Edits to a minibinder against a Sordariomycetes aminoglycoside phosphotransferase domain-containing protein

The target is an aminoglycoside phosphotransferase domain-containing protein from Sordariomycetes.

Target sequence: MEHPSRHMQMIKQDAEERQSRNPMVDRFRPSFTPADGDEIATLVTRRISYYYTTKVFVKRQPHTDELGLDCFGNPAVRPYIADRLRNEAAVLQFLAKHTTIPVPKFLDLWEENGLVHLKTALIENGVELRNVDESLLSTAIMSVTAQLESDILPQLRRLRRNFMGSPNPELPVIPPHRLWRPKEKRVWPSMTKDTDEYVLCHTDLDRQNILVDPNTFKIVSILDWETAGFFLQEWELPLWTINGPQEKYRMAKEAHRREIACFDVSDTTMLAGLRTLFEIPV

Starting minibinder: NLQEILDDLEEIRDDLELQLLDTGYVDGPDEFDPDFTNPDIPPEAYELFKQISITSYLMNQVEAMMAQ

This is the structural model for those sequences.
């Protein structure tokens, strides 16, 4: 390899910077083979850990020893940790079979030492839309919007089902992250309708999840499908168009109220899940 | 009634979450449940994280009471 690409150099620099701010020992590193290529970067976190090589990208479920503590002093267990990786694997394979949408190439989903791992081919080129040069960002957003609306979103919207949730029916419904709260214990029922009104949604289509060519702004890949699934079309928010976290939050909260209304919160199905998961002391 | 309490708690949490975003320490809801052992959390953000977590816990308790 003559020189690492600019994208690979940015990955390495970002991982080193983030790791220095939260030092962690890499106790649960997965096995790699020579076919995976040489290591570029590693980011070990209290959530998902990330391994970049010249050929592959691996997401690893955290071990319970890595979780840190919540404000009550208990391990900071987060919902759907393993199932998010399983869902992403299912969605990537579904998209590759049914669309021309540029997504990471699925390679493997496996358990090692009781931890779920997702492997995809490394995407060697592109920059995250959020990292496009400030002077060009408005133009890049306009270009990405046109590509999403004319090509990618129509492909997603043709994928219809009469039920909510993952393309893998054995997985629980994993709702958009904006519906979660700390200590989320609600069980999200799969809603079934008489018509095929649910479409495949990414649910987190934001600038960090859209890789573009830095010169042409052509979408190279759409990343991070872990909360994707069949939902109502309006659950796909135009997050990539919104500047600043406060406006994004307000959009998300308005959507949250409408999305919750699709479930009857007093419905004994959702609340019964709370009773099962949250045992009230006598 | 319990629904009114739940609505009030949600309004409180929404205000806390906007204040947390105003600190600039986090960019969105996926970051609102931190590792509380992280020494780099600024004190203002730490208190907001704590209040958000406590409010969410209370909302879960109210929802559990409504299910009875």
């Amino acid at each position: 390899m003559e020189h690492p690409s600019r994208h690979m150099q940015m990955i390495k620099q970002d991982a080193e910077e983030r790791q220095s701010r939260n030092p962690m020992v890499d106790r649960f590193r997965p096995s790699f083979t020579p076919a995976d290529g040489d290591e570029i970067a590693t980011l070990v976190t209290r959530r998902i850990s990330y391994y970049y090589t010249t050929k592959v990208f691996v997401k690893r479920q955290p071990h319970t020893d890595e979780l840190g503590l919540d404000c009550f002093g208990n391990p900071a267990v987060r919902p759907y940790i393993a199932d998010r990786l399983r869902n992403e694997a299912a969605v990537l394979q579904f998209l590759a079979k049914h669309t021309t949408i540029p997504v990471p190439k699925f390679l493997d989903l496996w358990e090692e030492n009781g931890l779920v791992h997702l492997k995809t081919a490394l995407i060697e080129n592109g920059v995250e839309l959020r990292n496009v040069d400030e002077s060009l960002l408005s133009t890049a957003i306009m270009s990405v919007t046109a590509q999403l609306e004319s090509d990618i979103l129509p492909q997603l919207r043709r994928l219809r089902r009469n039920f909510m949730g993952s393309p893998n029916p054995e997985l629980p419904v994993i709702p958009p992250h904006r519906l979660w709260r700390p200590k989320e214990k609600r069980v999200w029922p799969s809603m079934t309708k008489d018509t095929d009104e649910y479409v495949l949604c990414h649910t987190d289509l934001d600038r960090q999840n859209i890789l573009v060519d830095p010169n042409t702004f052509k979408i190279v890949s759409i990343l991070d499908w872990e909360t994707a699934g069949f939902f109502l079309q309006e659950w796909e928010l135009p997050l990539w168009t919104i500047n600043g976290p406060q406006e994004k939050y307000r959009m998300a909260k308005e959507a949250h109220r409408r999305e919750i209304a699709c479930f009857d919160v007093s419905d004994t199905t959702m609340l019964a899940g709370l009773r099962t998961l949250f045992e009230i002391p006598v | 009634n319990l629904q009114e309490i739940l609505d009030d708690l949600e309004e409180i949490r929404d205000d806390l979450e906007l204040q947390l975003l105003d600190t600039g320490y986090v960019d969105g809801p996926d970051e609102f449940d931190p590792d509380f052992t992280n020494p780099d959390i600024p004190p203002e953000a730490y208190e907001l994280f704590k209040q958000i977590s406590i409010t969410s816990y209370l909302m879960n308790q109210v929802e559990a009471m409504m299910a009875q």

All structures and binding effects described here are computed predictions, not measurements.

The first design applies E10G+E17D to the starting binder, the initial template, and is predicted to be neutral. In the binder's first helix, Glu10 had little contact to lose. The shorter Asp17 still hydrogen-bonds to target Tyr249 and adds a salt bridge to target Arg181. Neither edit is kept.

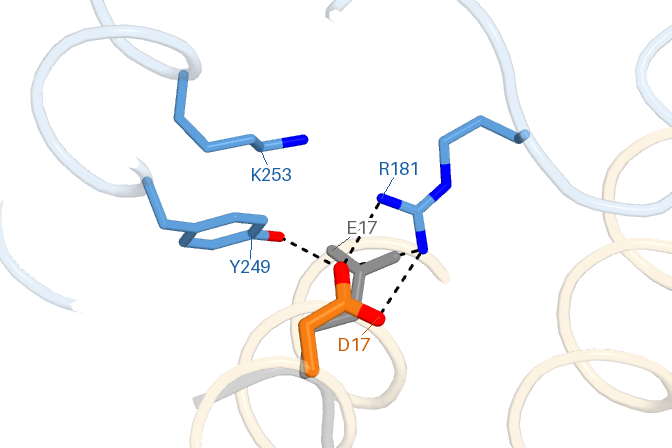
E17D near target Arg181, Tyr249 and Lys253, with the old side chain gray, the new one orange and target residues blue. Throughout, dashed lines are the polar contacts of just the one model drawn; a bond that most other predictions lack is treated as absent in the text.

D14E+S53I leaves predicted affinity about level, so the template stands. Binder Glu14 retains the salt bridge to target Lys253 but loses the bonds to Tyr249 and Arg257. In the binder's second helix, Ile53 settles against target Cys71, Pro182 and Lys183, possibly offsetting that loss.

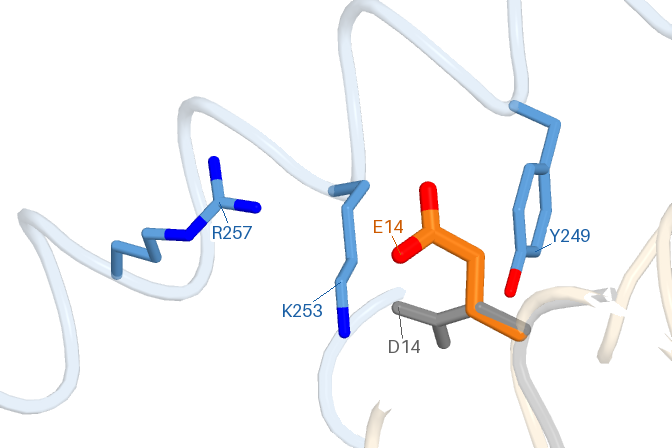
D14E beside target Tyr249, Lys253 and Arg257.

With E17D+L21E+P34L+D40F, predicted affinity falls sharply. The binder shifts, and its Asp17 loses steady contact. Binder Leu21 lay against target Pro245, Gln246 and Tyr249, whereas glutamate reaches only Pro245. A charge may suit this largely nonpolar patch poorly, though the edit is not isolated.

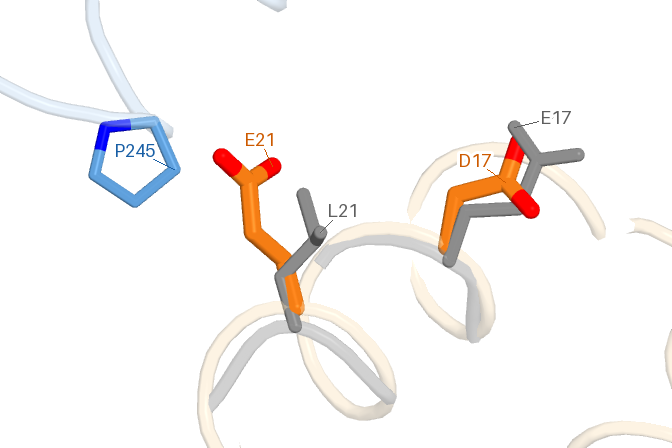
L21E and E17D with target Pro245, the old binder overlaid on the new pose.

L21F+D27E+D35N+A64L is computed to be strongly unfavorable. No reliable binding arrangement emerges, so only the old contacts offer clues. Asparagine removes the charge that paired binder Asp35 with target Arg46, and phenylalanine may be too bulky for the site binder Leu21 occupied.

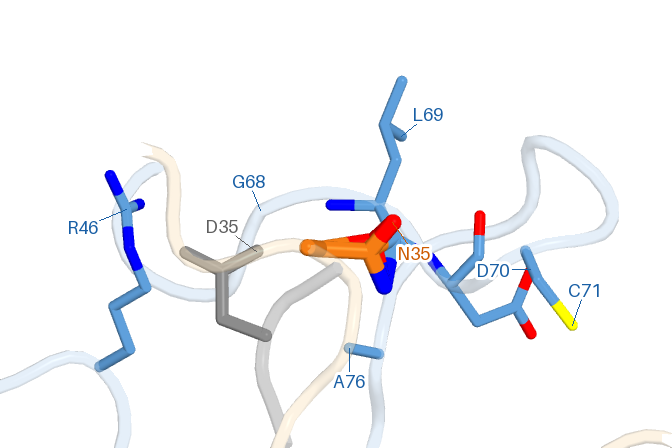
D35N with target Arg46, Gly68 and Leu69.

Predicted affinity decreases with R13L+D33N+F36Y+M59L. Replacing binder Arg13 removes a positive charge near target Arg181 and Lys253, but also its packing against Arg181. In the loop between the binder's helices, Asn33 loses a backbone hydrogen bond to target Arg47. Binder Tyr36 and Leu59 preserve the earlier contacts.

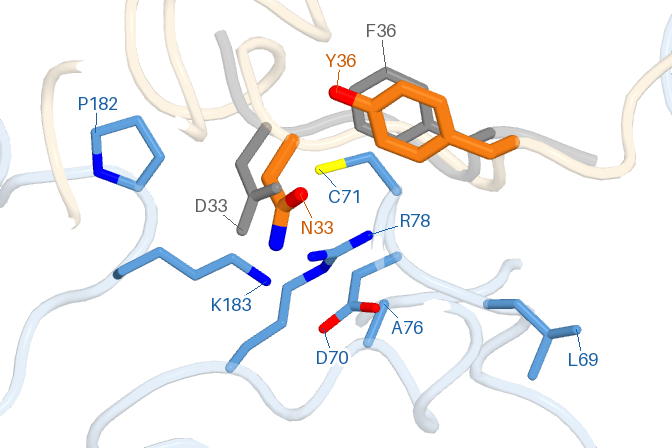
D33N and F36Y among target Leu69, Cys71, Arg78 and Pro182.

F32Y+D35E is predicted to be highly deleterious, and the binder cannot be placed with confidence. In the template, Phe32 rests on target Tyr249, while Asp35 engages target Arg46, Gly68 and Leu69. Both edits are conservative, suggesting that at least one site has little room for a larger side chain.

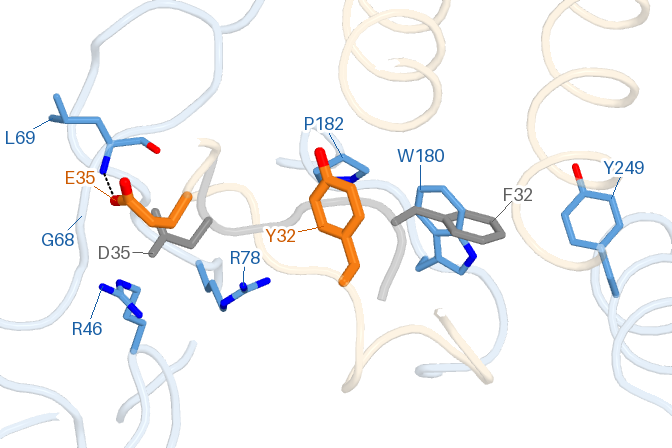
D35E and F32Y with target Arg46, Leu69 and Tyr249.

For E17H+L21S+P29L+E31Y, predicted affinity falls steeply, and the model offers no dependable complex. Binder Pro29 and Glu31 only grazed the target, whereas Glu17 and Leu21 both met target Tyr249, so disturbing that pair is a plausible cause.

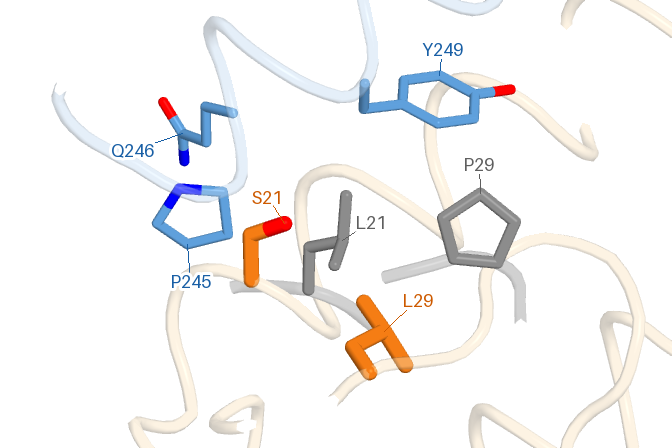
L21S and P29L with target Pro245, Gln246 and Tyr249.

With D27S+E31D+T37S, predicted affinity rises, and this design becomes the template. Binder Asp31 forms a salt bridge with target Arg47, which glutamate hardly reached. Binder Ser27 stays peripheral, and Ser37 keeps threonine's contact with target Leu69. As the binder shifts, its Asp33 gains bonds to target Arg46 and Arg78, although its Asp35 loses the Arg46 salt bridge. The loop may fit these arginines better overall.

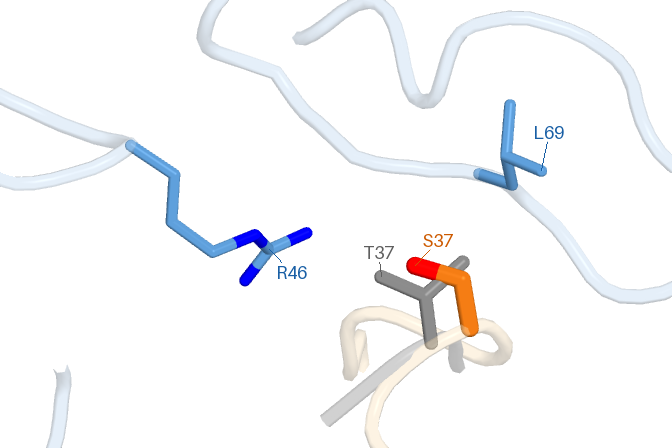
T37S beside target Arg46 and Leu69.

E17S+A64S is computed to be favorable and is carried forward. Binder Ser17 keeps the hydrogen bond and packing with target Tyr249, giving up the salt bridge to target Arg181 that Glu17 had acquired. Binder position 64 makes no lasting contact either way. The gain may come from another shift, which pairs binder Glu10 with target Lys253 and returns binder Leu21 to target Pro245.

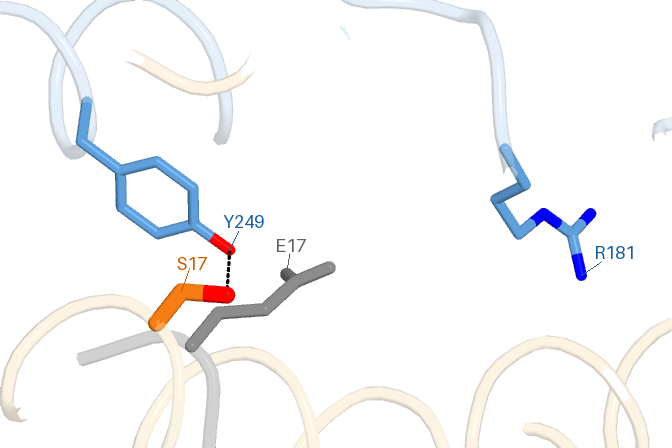
E17S with target Arg181 and Tyr249.

Predicted affinity increases with S17E+S53E+Y57E+S64E, making this the template. Binder Glu57 still lies against target Phe72, as tyrosine did, and adds a salt bridge to target Lys185. Binder Glu53 gains a hydrogen bond to the target's Cys71 backbone and contact with its Lys183, despite the like-charged Asp70 nearby. Acids plausibly suit this lysine-bearing loop. Binder Glu17 holds target Tyr249, and binder Glu64 stays free.

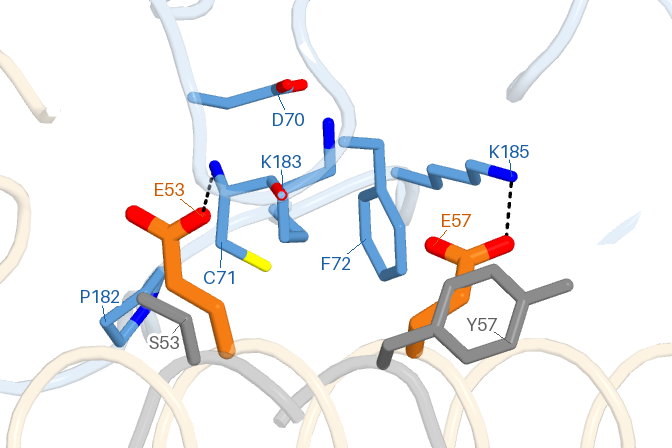
Y57E and S53E with target Cys71, Phe72, Lys183 and Lys185.

K50D+E53N+E57Y produces a large fall in predicted affinity. Binder Tyr57 forfeits the salt bridge to target Lys185, and binder Asn53 lacks the hydrogen bond to target Cys71. This supports a role for the glutamates, although the charge reversal at binder position 50, on the fringe of the interface, could contribute.

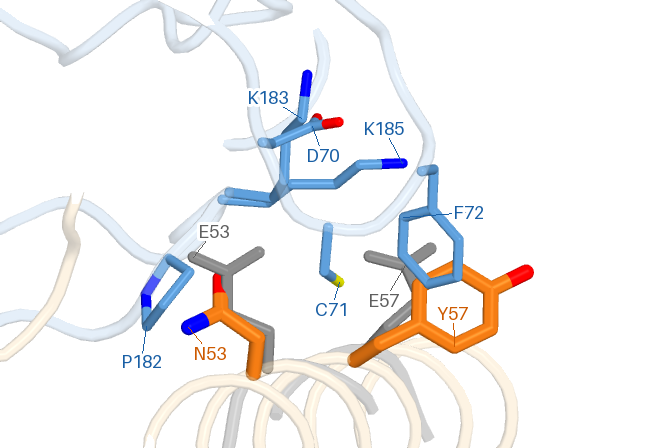
E53N and E57Y near target Cys71, Phe72 and Lys185.

P34Y+F36W+I54F is predicted to be strongly deleterious. Binder Trp36 still covers target Asp70 and Cys71 but loses the backbone pairing with Leu69, perhaps because its larger ring displaces the loop. The backbone at binder position 34 switches from target Arg46 to Arg78, while binder Phe54 maintains contact with target Phe72.

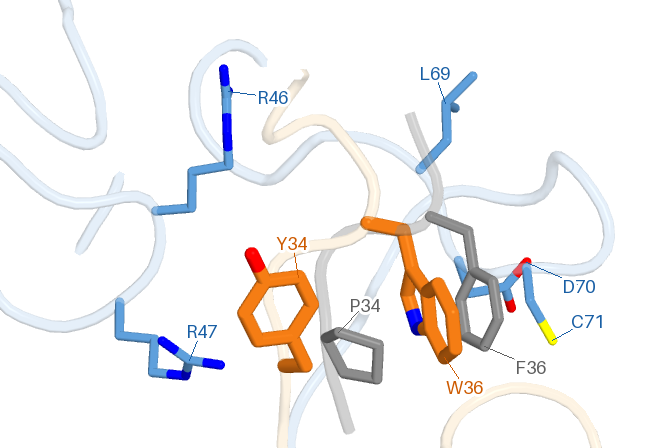
F36W and P34Y with target Arg46, Leu69, Asp70 and Cys71.

D30S+F49L is predicted to be neutral and is not adopted. Binder Ser30 loses a salt bridge to target Arg78 yet keeps the backbone hydrogen bonds to Arg47 and Arg78, suggesting that the main chain matters more here than the charge. Binder position 49 stays clear of the target.

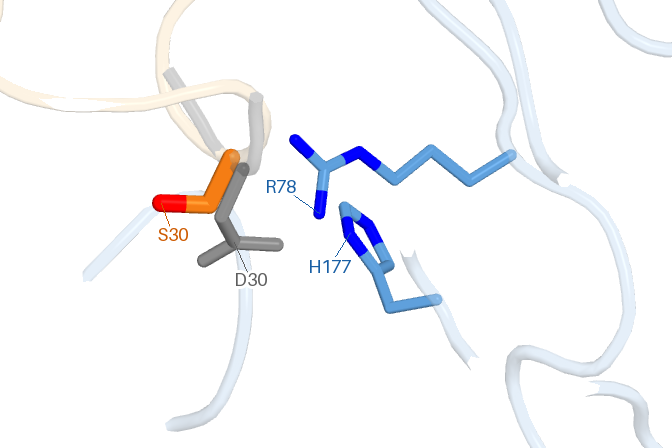
D30S beside target Arg78 and His177.

With R13N+I52V+E53Y+E64K, predicted affinity decreases greatly. Binder Asn13 leaves target Arg181, and the smaller binder Val52 scarcely reaches target Pro182. Binder Tyr53 spreads over the target from Asp70 to Phe72 but loses the Cys71 hydrogen bond, and it may crowd binder Ile54 and Glu57, which both leave Phe72. Binder Lys64 finds no steady partner.

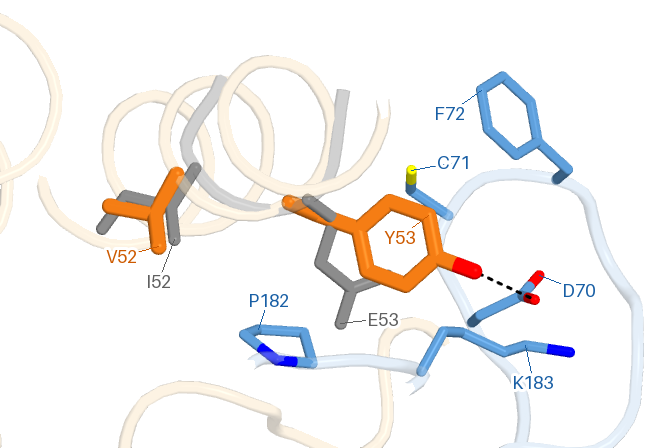
E53Y and I52V with target Asp70, Cys71, Phe72 and Pro182.

D33E+D35M+F36S+E57L is computed to be very unfavorable. Binder Glu33 keeps its salt bridge to target Arg78 but releases Arg46 and Arg47, and binder Met35 abandons aspartate's contacts. Binder Ser36 makes new hydrogen bonds with less packing, while Leu57 cannot pair with target Lys185. The cost cannot be assigned to any one edit.

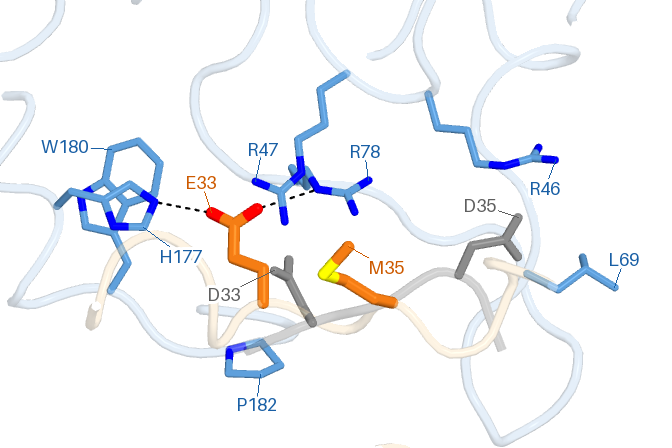
D33E and D35M among target Arg46, Arg47, Leu69 and Arg78.

Predicted affinity falls sharply with P34F+F36Y+S56F. Binder Phe34 loses proline's backbone hydrogen bond to target Arg46, and binder Phe56 lacks the hydroxyl for bonding to the target's Pro182 backbone. Binder Tyr36 keeps most of phenylalanine's contacts. The binder shifts, possibly to accommodate the added rings.

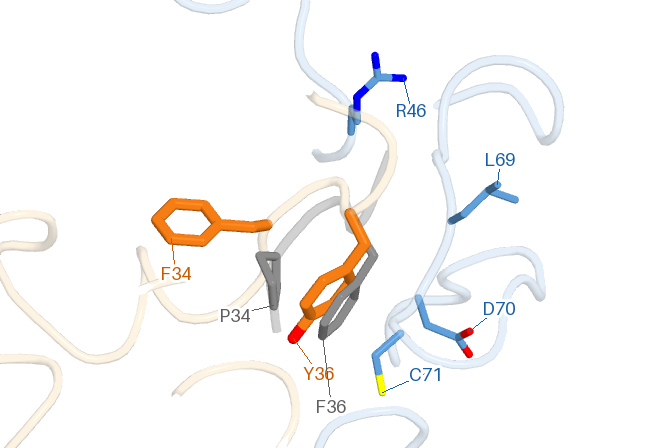
F36Y and P34F near target Arg46, Leu69, Asp70 and Cys71.

E53S+S56D+E57Y is predicted to be deleterious. All three binder residues still touch the target, but the hydrogen bonds to target Cys71 and Pro182 and position 57's salt bridge disappear. Binder Glu64 takes up target Lys185 in the shifted complex, which may soften the loss.

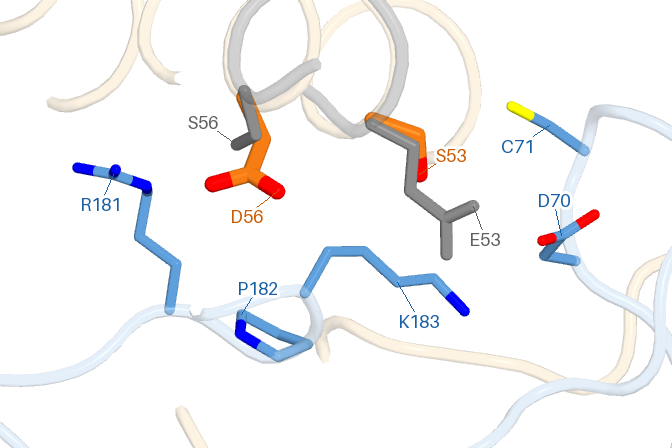
E53S and S56D with target Cys71, Arg181 and Pro182.

The best design is the template produced by S17E+S53E+Y57E+S64E. Its net difference from the start is D27S+E31D+T37S+S53E+Y57E+A64E, its predicted affinity is much higher, and its interface is modelled with confidence.

Final sequence: NLQEILDDLEEIRDDLELQLLDTGYVSGPDDFDPDFSNPDIPPEAYELFKQIEITSELMNQVEEMMAQ

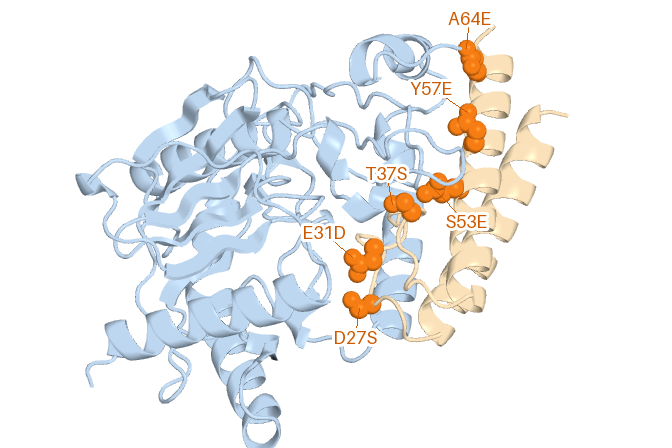
The final complex, with the target pale blue, the binder pale orange and side chains that differ from the start as orange spheres.

The predictions favor a binder that engages three neighboring areas, though individual preferences are inferences because edits always come in groups. On the first helix, they favor nonpolar Leu18 and Leu21, joined by loop residue Phe32, around target Tyr249. They also favor an acid at binder position 14 for target Lys253 and a hydrogen-bonding side chain at 17, where glutamate, aspartate and serine can each serve.

In the binder loop, they favor short acids at 33 and 35, Pro34 and Phe36, with the backbone bonded to target Arg46, Arg47, Leu69 and Arg78. On the second helix, they favor Ile52 against target Pro182, glutamates at 53 and 57 facing target Cys71 and Lys185, a small hydroxyl at 56, and Met59, Asn60 and Glu63 around target Arg181.

The predictions argue against replacing binder Leu21, Asp33, Asp35 or Phe36, adding bulk at position 34, or removing the glutamates at 53 and 57 together. Even conservative changes around the binder's backbone contacts at positions 33 to 36 deserve caution.